Engineer: The target is a bacterial NADPH-dependent FMN reductase-like domain-containing protein.

Target sequence: MAPRPGQDAGARPAAPADRPHIVIVGGTMRPGSTSERLARHCGQLLQGLGASTVVFPATALELPMYAPERATLHPVAQEFIRETQRCDGMVIASPGYHGGISGLLKNALDYIEELRTDARPYLHGRAVGCIVTAAGWQGANSTLAALRSVVHALRGWPTPLGVAVNSTQSLVDAAGELNPDIAHQLGIMARQILQIAQWREGGNATSAQAAKSPAAALA

Starting minibinder sequence: MTKEERIAEAKELIKQFSKVFYSTAGPDSELAELYKEQERELLKNLFGITEEDVDLSEYESED

Here is the predicted structure of the unmutated complex.
Amino acid sequence: MAPRPGQDAGARPAAPADRPHIVIVGGTMRPGSTSERLARHCGQLLQGLGASTVVFPATALELPMYAPERATLHPVAQEFIRETQRCDGMVIASPGYHGGISGLLKNALDYIEELRTDARPYLHGRAVGCIVTAAGWQGANSTLAALRSVVHALRGWPTPLGVAVNSTQSLVDAAGELNPDIAHQLGIMARQILQIAQWREGGNATSAQAAKSPAAALA
Amino acid sequence: MTKEERIAEAKELIKQFSKVFYSTAGPDSELAELYKEQERELLKNLFGITEEDVDLSEYESED
């Protein structure tokens, strides 16, 4: 019973998570924020598809302006960094302000710089669902492009479907039900997030786990 | 599902994700090299195989 030559006892990786974990970030400081409502709805869809979620609404993200020398002093910033480090995907929802995402959310996303030396730096390997709201389609599309640019710079993978909502149109019907076209798009986006998350987990698992087909998951 | 069918599905999904990137950043940016490496890592992880088992140059995005 001799150990194999030249092979140290390997560090055992942590057991893979049983459920994909998705961080949800978004909203405004206004009560009834449209972008927060859409982000939370996507979170409900993700939970229904088997994911765990954690939500950071805008009110939780009133953080100091990002500065590397004091980034980890704030308890909510520490929690946001830690949850981002362990997540398998992310949903980011922002209003459009002046052609870009909100300053509040941009500041929160700057804290992801603290993951620059992580085994998965920044958002490496994570699909990111992007949700934007703006008055008018041009504003919504410009904001979506801006958010995707931030996600790309953070090495994340924006989902092929981004959800841009023109806030001049009705979001809910008289019964309070979300617009079915928007709800459908959020469902597509949620599945795109989990597709990448599941395939990354399959790469950490044996070939038996990889036997599950993406096509079977879509049926 | 055959190995060839699984690879084709994975490559198509990755192509859809990468299309967003190339439509905004272009193929010559410093980020493009990082994305190409991530594409290769995902394909290896998905199939549990080494580069010896599959010529990954044939499965990289078409541009």

Analyst: All structures here are predicted, and the outcomes are computed from them rather than measured.

Engineer: The first step changes the binder by E9->D/F21->I/E39->D/E41->P. How does it fare?

Analyst: It is a predicted loss, so the starting design remains the current lead. Originally, F21 rests against target H152, E39 against target W157, and E41 hydrogen-bonds to target H124, while E9 has no lasting contact. The variant cannot be placed reliably. Proline may disrupt the binder's second helix, but no single substitution can be blamed.

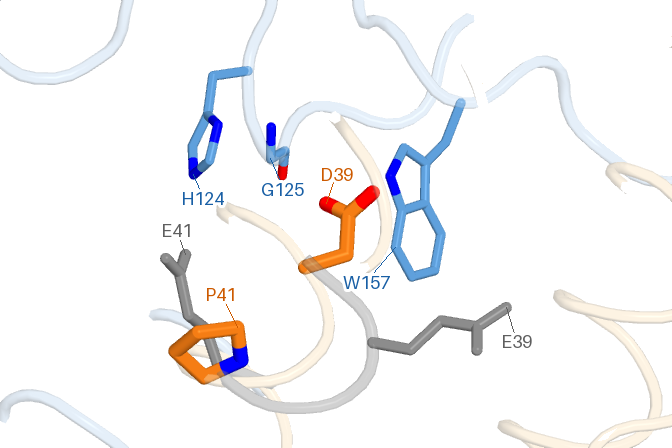
E39->D/E41->P is overlaid on the earlier pose near target H124, G125 and W157, with old side chains gray, new ones orange and target residues blue. Dashes in these pictures mark polar contacts in a single prediction; the text counts only contacts that most of the models share.

Engineer: What about S23->T/L34->I, one in each helix?

Analyst: The pair is predicted to be helpful and becomes the current lead. Position 23 has no steady contact either way, and I34 lies against target R155 as leucine did. Binder T24 gains packing against target H152. The beta-branched side chains may adjust the local fit, though their contributions cannot be separated.

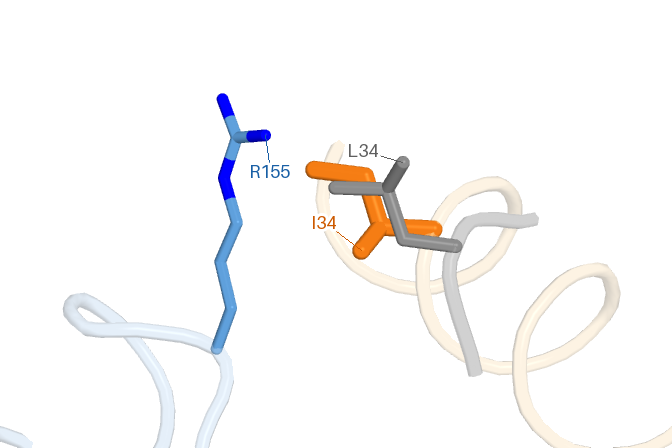
L34->I is shown beside target R155.

Engineer: What does E41->S do in the second helix?

Analyst: It is predicted to be harmful, and E41 stays. Glutamate hydrogen-bonds to target H124, whereas serine is probably too short to reach. New contacts appear elsewhere, from binder A10 to target W199 and binder I14 to target W157, but they apparently do not compensate.

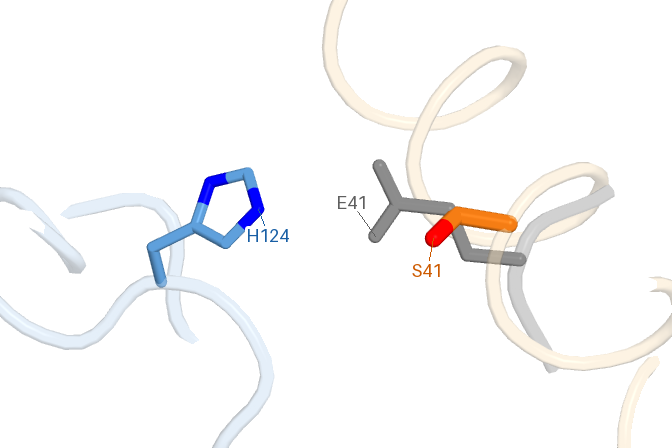
E41->S is shown beside target H124.

Engineer: And Y35->F, in the same helix?

Analyst: That is predicted to be harmless, with no gain to displace the current lead. Removing the hydroxyl costs the hydrogen bonds to the backbone of target H152 and G156, but the ring still sits against those residues, R155 and W157. Binder A10 and L42 also pick up target W199 and R200, respectively. The ring seems to matter more than its hydroxyl.

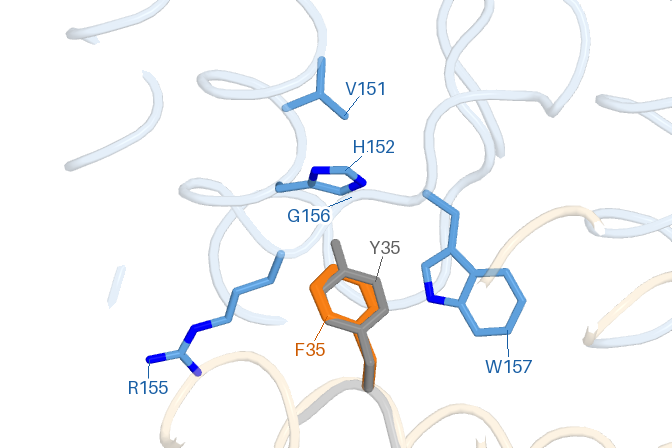
Y35->F appears among target V151, H152, R155, G156 and W157.

Engineer: How does F17->T turn out in the first helix?

Analyst: It brings a large predicted loss and is dropped. F17 nestles among target A127, W157, P158, T159, P160, Q192 and I196, a mostly nonpolar patch. With threonine, the binder has no dependable placement. A small polar side chain probably leaves much of that patch unfilled.

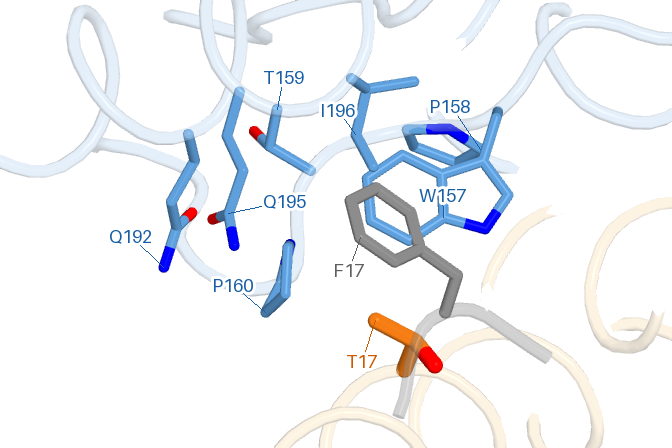
F17->T is shown with target residues including W157, P158, P160 and I196.

Engineer: What comes of I34->W/N45->Q, both in the second helix?

Analyst: The pair is predicted to be very harmful, so neither is kept. In the current lead, I34 touches target R155 and N45 touches target G202, but the variant's contacts are uncertain. Tryptophan may be too bulky beside R155, although the longer glutamine could also contribute.

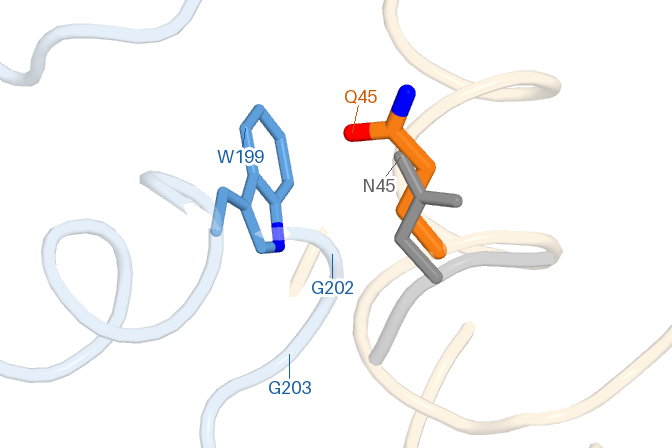
N45->Q is overlaid on the earlier pose near target W199, G202 and G203.

Engineer: Suppose the step is F21->G/Y35->F/E41->M.

Analyst: The result is a predicted loss, and the current lead stands. These substitutions remove the ring lying against target H152, the tyrosine hydroxyl, and the carboxylate bonded to target H124. No reliable arrangement emerges. Since Y35->F alone is neutral, suspicion falls on the other two, and glycine may also loosen the first helix.

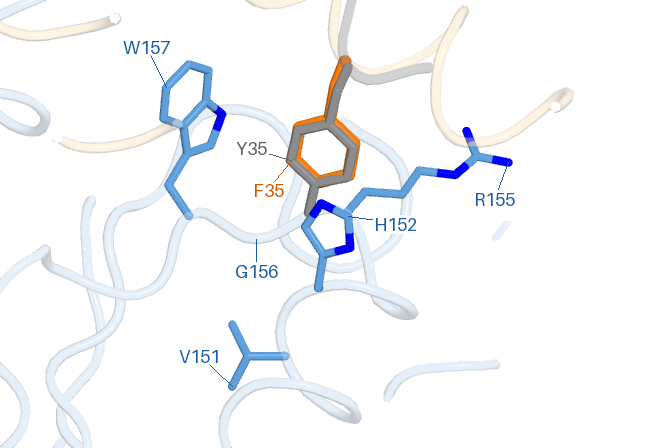
Y35->F is drawn with target V151, H152, R155, G156 and W157.

Engineer: What happens with L13->F in the first helix?

Analyst: It is predicted to be neutral, so L13 stays. Leucine contacts target Q195, while phenylalanine also reaches I196, W199, P214 and L218. Binder A10, I14 and L42 gain contacts too, and binder V20 loses its contact with target P158. Touching more of the target does not necessarily improve a design.

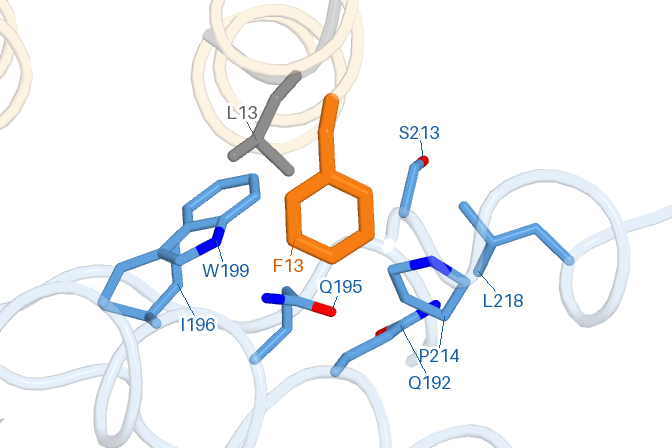
L13->F is shown with target residues including Q195, I196, W199, P214 and L218.

Engineer: And Q38->G/L42->A in the second helix?

Analyst: A large predicted loss rules that pair out. Q38 lies against target H124 and W157 and hydrogen-bonds to W157 and the backbone of G125 and R155. L42 leans on target W199. The variant has no trustworthy placement, plausibly because it gives up both an amide that donates and accepts hydrogen bonds and a nonpolar contact.

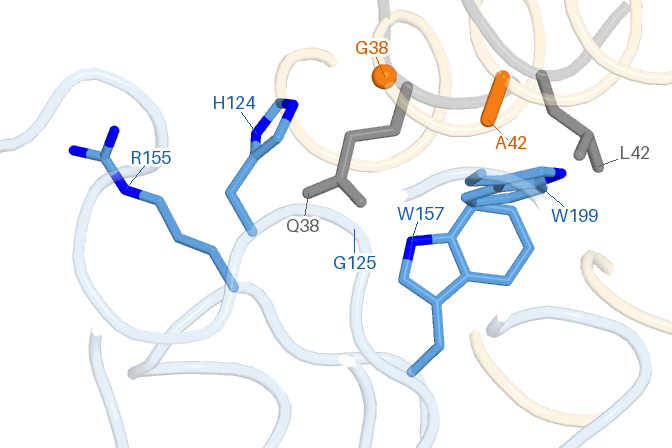
Q38->G/L42->A is overlaid on the earlier pose near target H124, G125, R155, W157 and W199.

Engineer: How about L13->F/L31->V/L42->Y/L46->E?

Analyst: Together they are predicted to be very harmful, and none carries forward. Beforehand, L13 meets target Q195, L31 grazes target H152, L42 meets target W199, and L46 meets target Q198 and W199. The new contacts cannot be assigned. L13->F is tolerated alone, so likelier causes are lost reach at 31, extra bulk at 42 or added charge at 46.

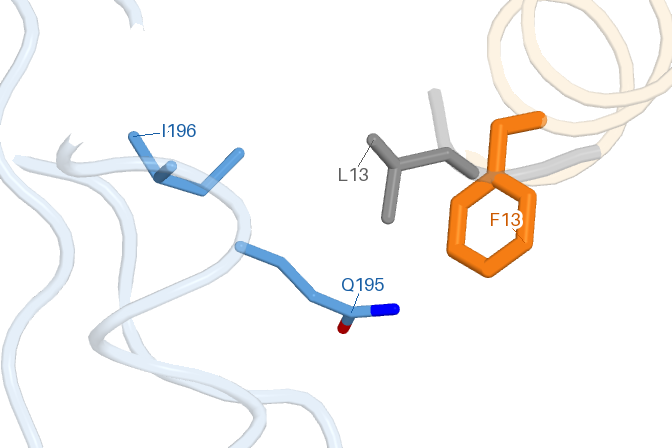
L13->F is overlaid on the earlier pose beside target Q195 and I196.

Engineer: What is the prediction for F17->H?

Analyst: It is a predicted loss, leaving the current lead unchanged. Phenylalanine covers the patch around target W157, P158, P160 and I196, whereas the histidine variant does not settle convincingly. The setback is smaller than with threonine, perhaps because histidine retains a flat ring, though a more polar one.

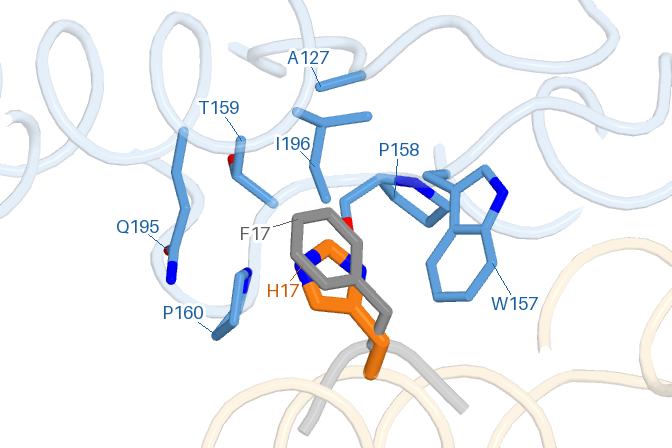
F17->H is shown with target residues including A127, W157, P158, P160 and I196.

Engineer: And its neighbor, S18->L?

Analyst: This is a predicted gain and gives a new current lead. Serine only brushes target W157, while leucine packs against it, plausibly offering the indole more nonpolar surface. Binder A10 and I14 gain contacts with target W199 and W157, respectively. Meanwhile, V20 loses target P160, T24 loses its packing against target H152, and Q38 loses its bond to the target G125 backbone.

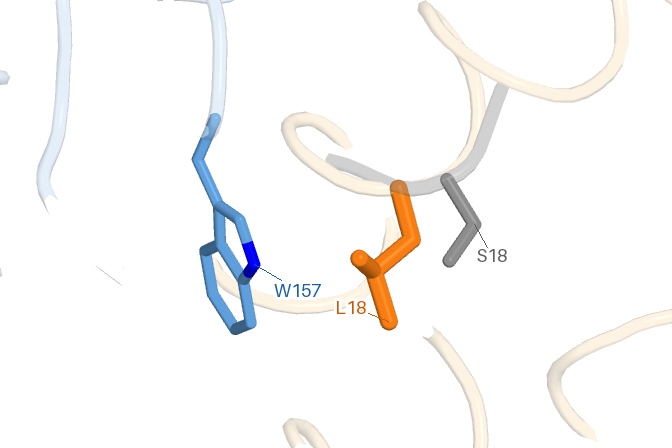
S18->L is shown beside target W157.

Engineer: What does E39->K do in the second helix?

Analyst: The charge reversal is predicted to be helpful and joins the current lead. Both side chains merely graze target W157, so direct contact does not explain it. Binder V20 recovers target P160 and Q38 recovers its bond to target G125, while A10 and L13 lose target W199 and I14 loses target W157.

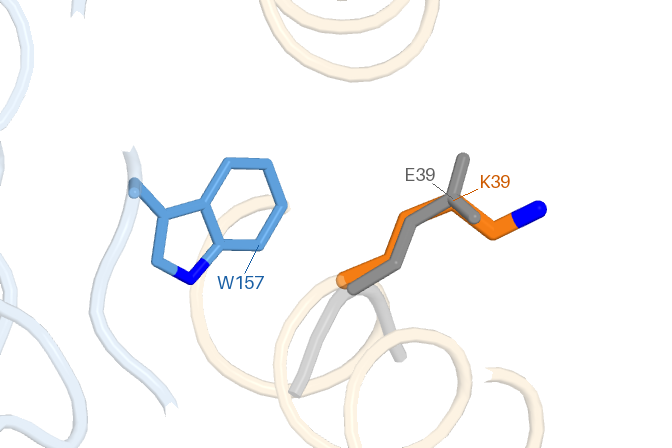
E39->K is shown beside target W157.

Engineer: How does L18->S/A25->R/Y35->F/E62->A compare?

Analyst: It yields a predicted gain, and all four carry forward. In the loop between the helices, A25 has no stable contact, but R25 lies against target S149 and H152 and hydrogen-bonds to the side chain and backbone of S149. S18 gives up leucine's contact with target W157, F35 keeps the ring contacts without tyrosine's hydrogen bonds, and position 62 stays off the interface. Binder K39 now packs against target W157, and F17 loses target Q192. Arginine's long reach is an attractive explanation, but it is not isolated here.

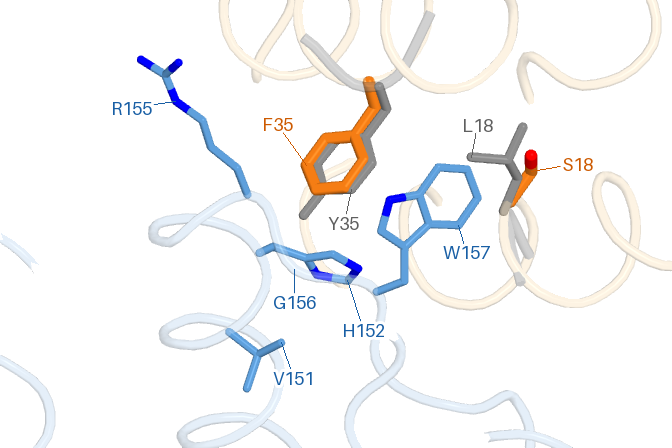
Y35->F and L18->S appear with target V151, H152, R155, G156 and W157.

Engineer: What about Y59->F in the binder's tail?

Analyst: It is predicted to be harmless and is not adopted. Neither ring makes a lasting contact with the target, which fits the lack of change.

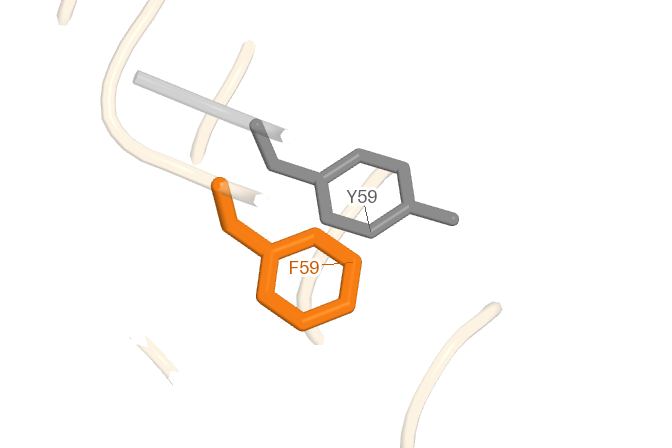
Y59->F is shown with no target residue close enough to draw.

Engineer: What follows from K15->R/F17->H/P27->N?

Analyst: The combination is predicted to be helpful and becomes the current lead. Position 15 in the first helix and position 27 in the loop have no steady target contact before or after. H17 keeps the packing against target W157 and P160, loses T159 and I196, and hydrogen-bonds to the backbone of P158, which phenylalanine's ring cannot do. Because F17->H alone is harmful in an earlier design, its value seems to depend on the accompanying substitutions or those adopted since.

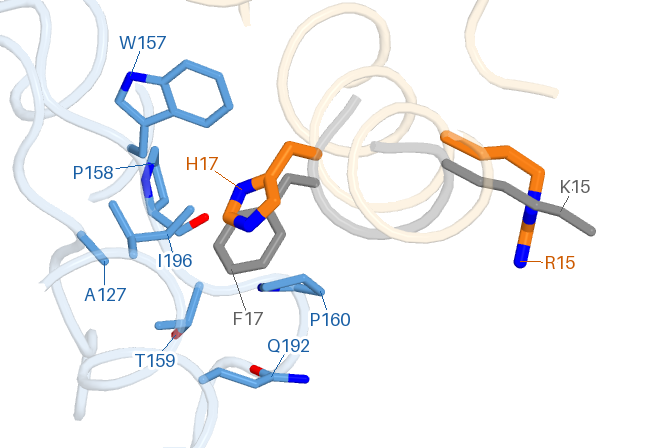
F17->H and K15->R appear with target residues including W157, P158, P160 and I196.

Engineer: And H17->F/L31->H/F35->S?

Analyst: That is a large predicted loss, so the current lead holds. It removes the H17 bond to target P158, replaces the leucine against target H152, and strips away the ring lying across target H152, R155, G156 and W157. Where the variant sits is uncertain. Since earlier leads accommodate F17, losing the ring at 35 or adding polarity at 31 seems more likely responsible.

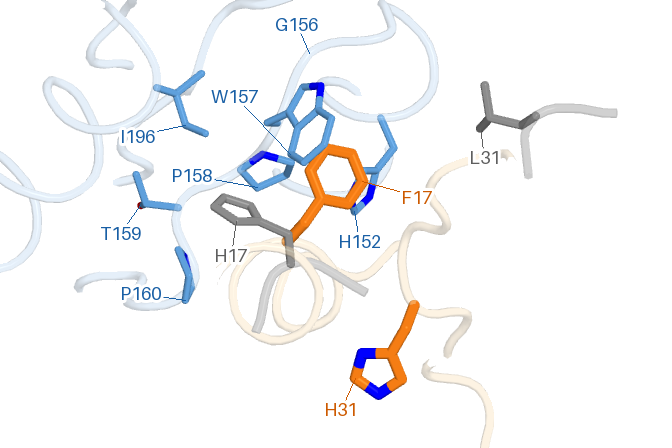
H17->F/L31->H is overlaid on the earlier pose near target residues including H152, W157, P158 and P160.

Engineer: What is the effect of V20->D/L31->N, one in each helix?

Analyst: They are predicted to be very harmful and are discarded. V20 fits against target R148, P158 and P160. D20 forms a salt bridge with R148 and a hydrogen bond to target H152, but leaves both prolines. N31 only skims target H152, A153 and R155, whereas leucine packs against H152. The binder shifts: L13 loses target Q195, and H17 trades target P158 and P160 for H152. The new polar bonds apparently cannot replace the nonpolar fit.

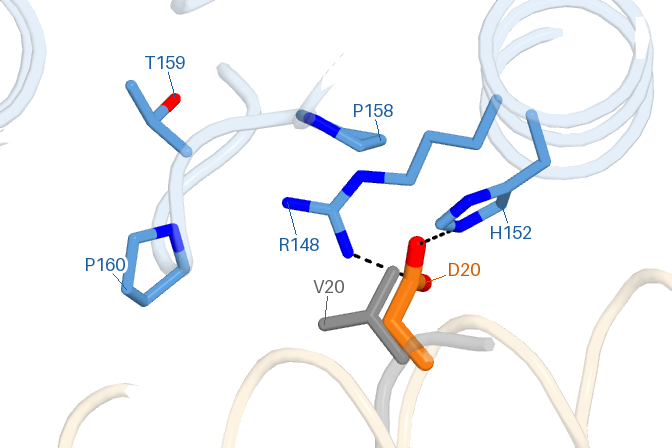
V20->D is shown with target R148, H152, P158, T159 and P160.

Engineer: Which design is best overall?

Analyst: It is the lead produced by K15->R/F17->H/P27->N, a large predicted gain over the start. In full, it carries K15->R/F17->H/S23->T/A25->R/P27->N/L34->I/Y35->F/E39->K/E62->A.

Final sequence: MTKEERIAEAKELIRQHSKVFYTTRGNDSELAEIFKEQKRELLKNLFGITEEDVDLSEYESAD

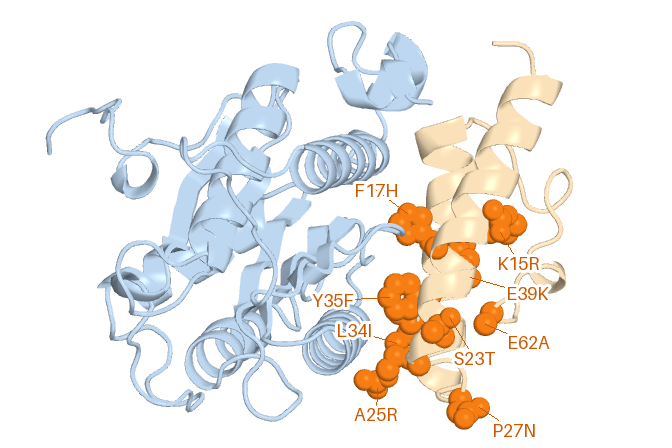
The whole final complex shows the target in pale blue and the binder in pale orange, with side chains that differ from the start as orange spheres.

Engineer: So what does this target want from a binder?

Analyst: The predictions favor two helices covering the target surface around H152, W157, P158 and P160 and extending to W199. Binder position 17 suits a ring, either phenylalanine or, in a suitable sequence, histidine bonded to the target P158 backbone. Position 35 suits an aromatic ring, with the hydroxyl optional. Nonpolar L13, V20, F21, L31, I34, L42 and L46 surround them, though the evidence for most comes from combined substitutions.

The favored polar groups have specific partners: Q38 with target W157 and nearby backbone, E41 with target H124, T24 with target H152, and R25 with target S149. Lysine is preferred to glutamate at 39, for unclear reasons. The predictions disfavor threonine at 17 and serine at 41, along with combinations that put glycine or proline into the helices, add bulky rings at 34 or 42, or make the nonpolar contacts polar or charged, even when a salt bridge results.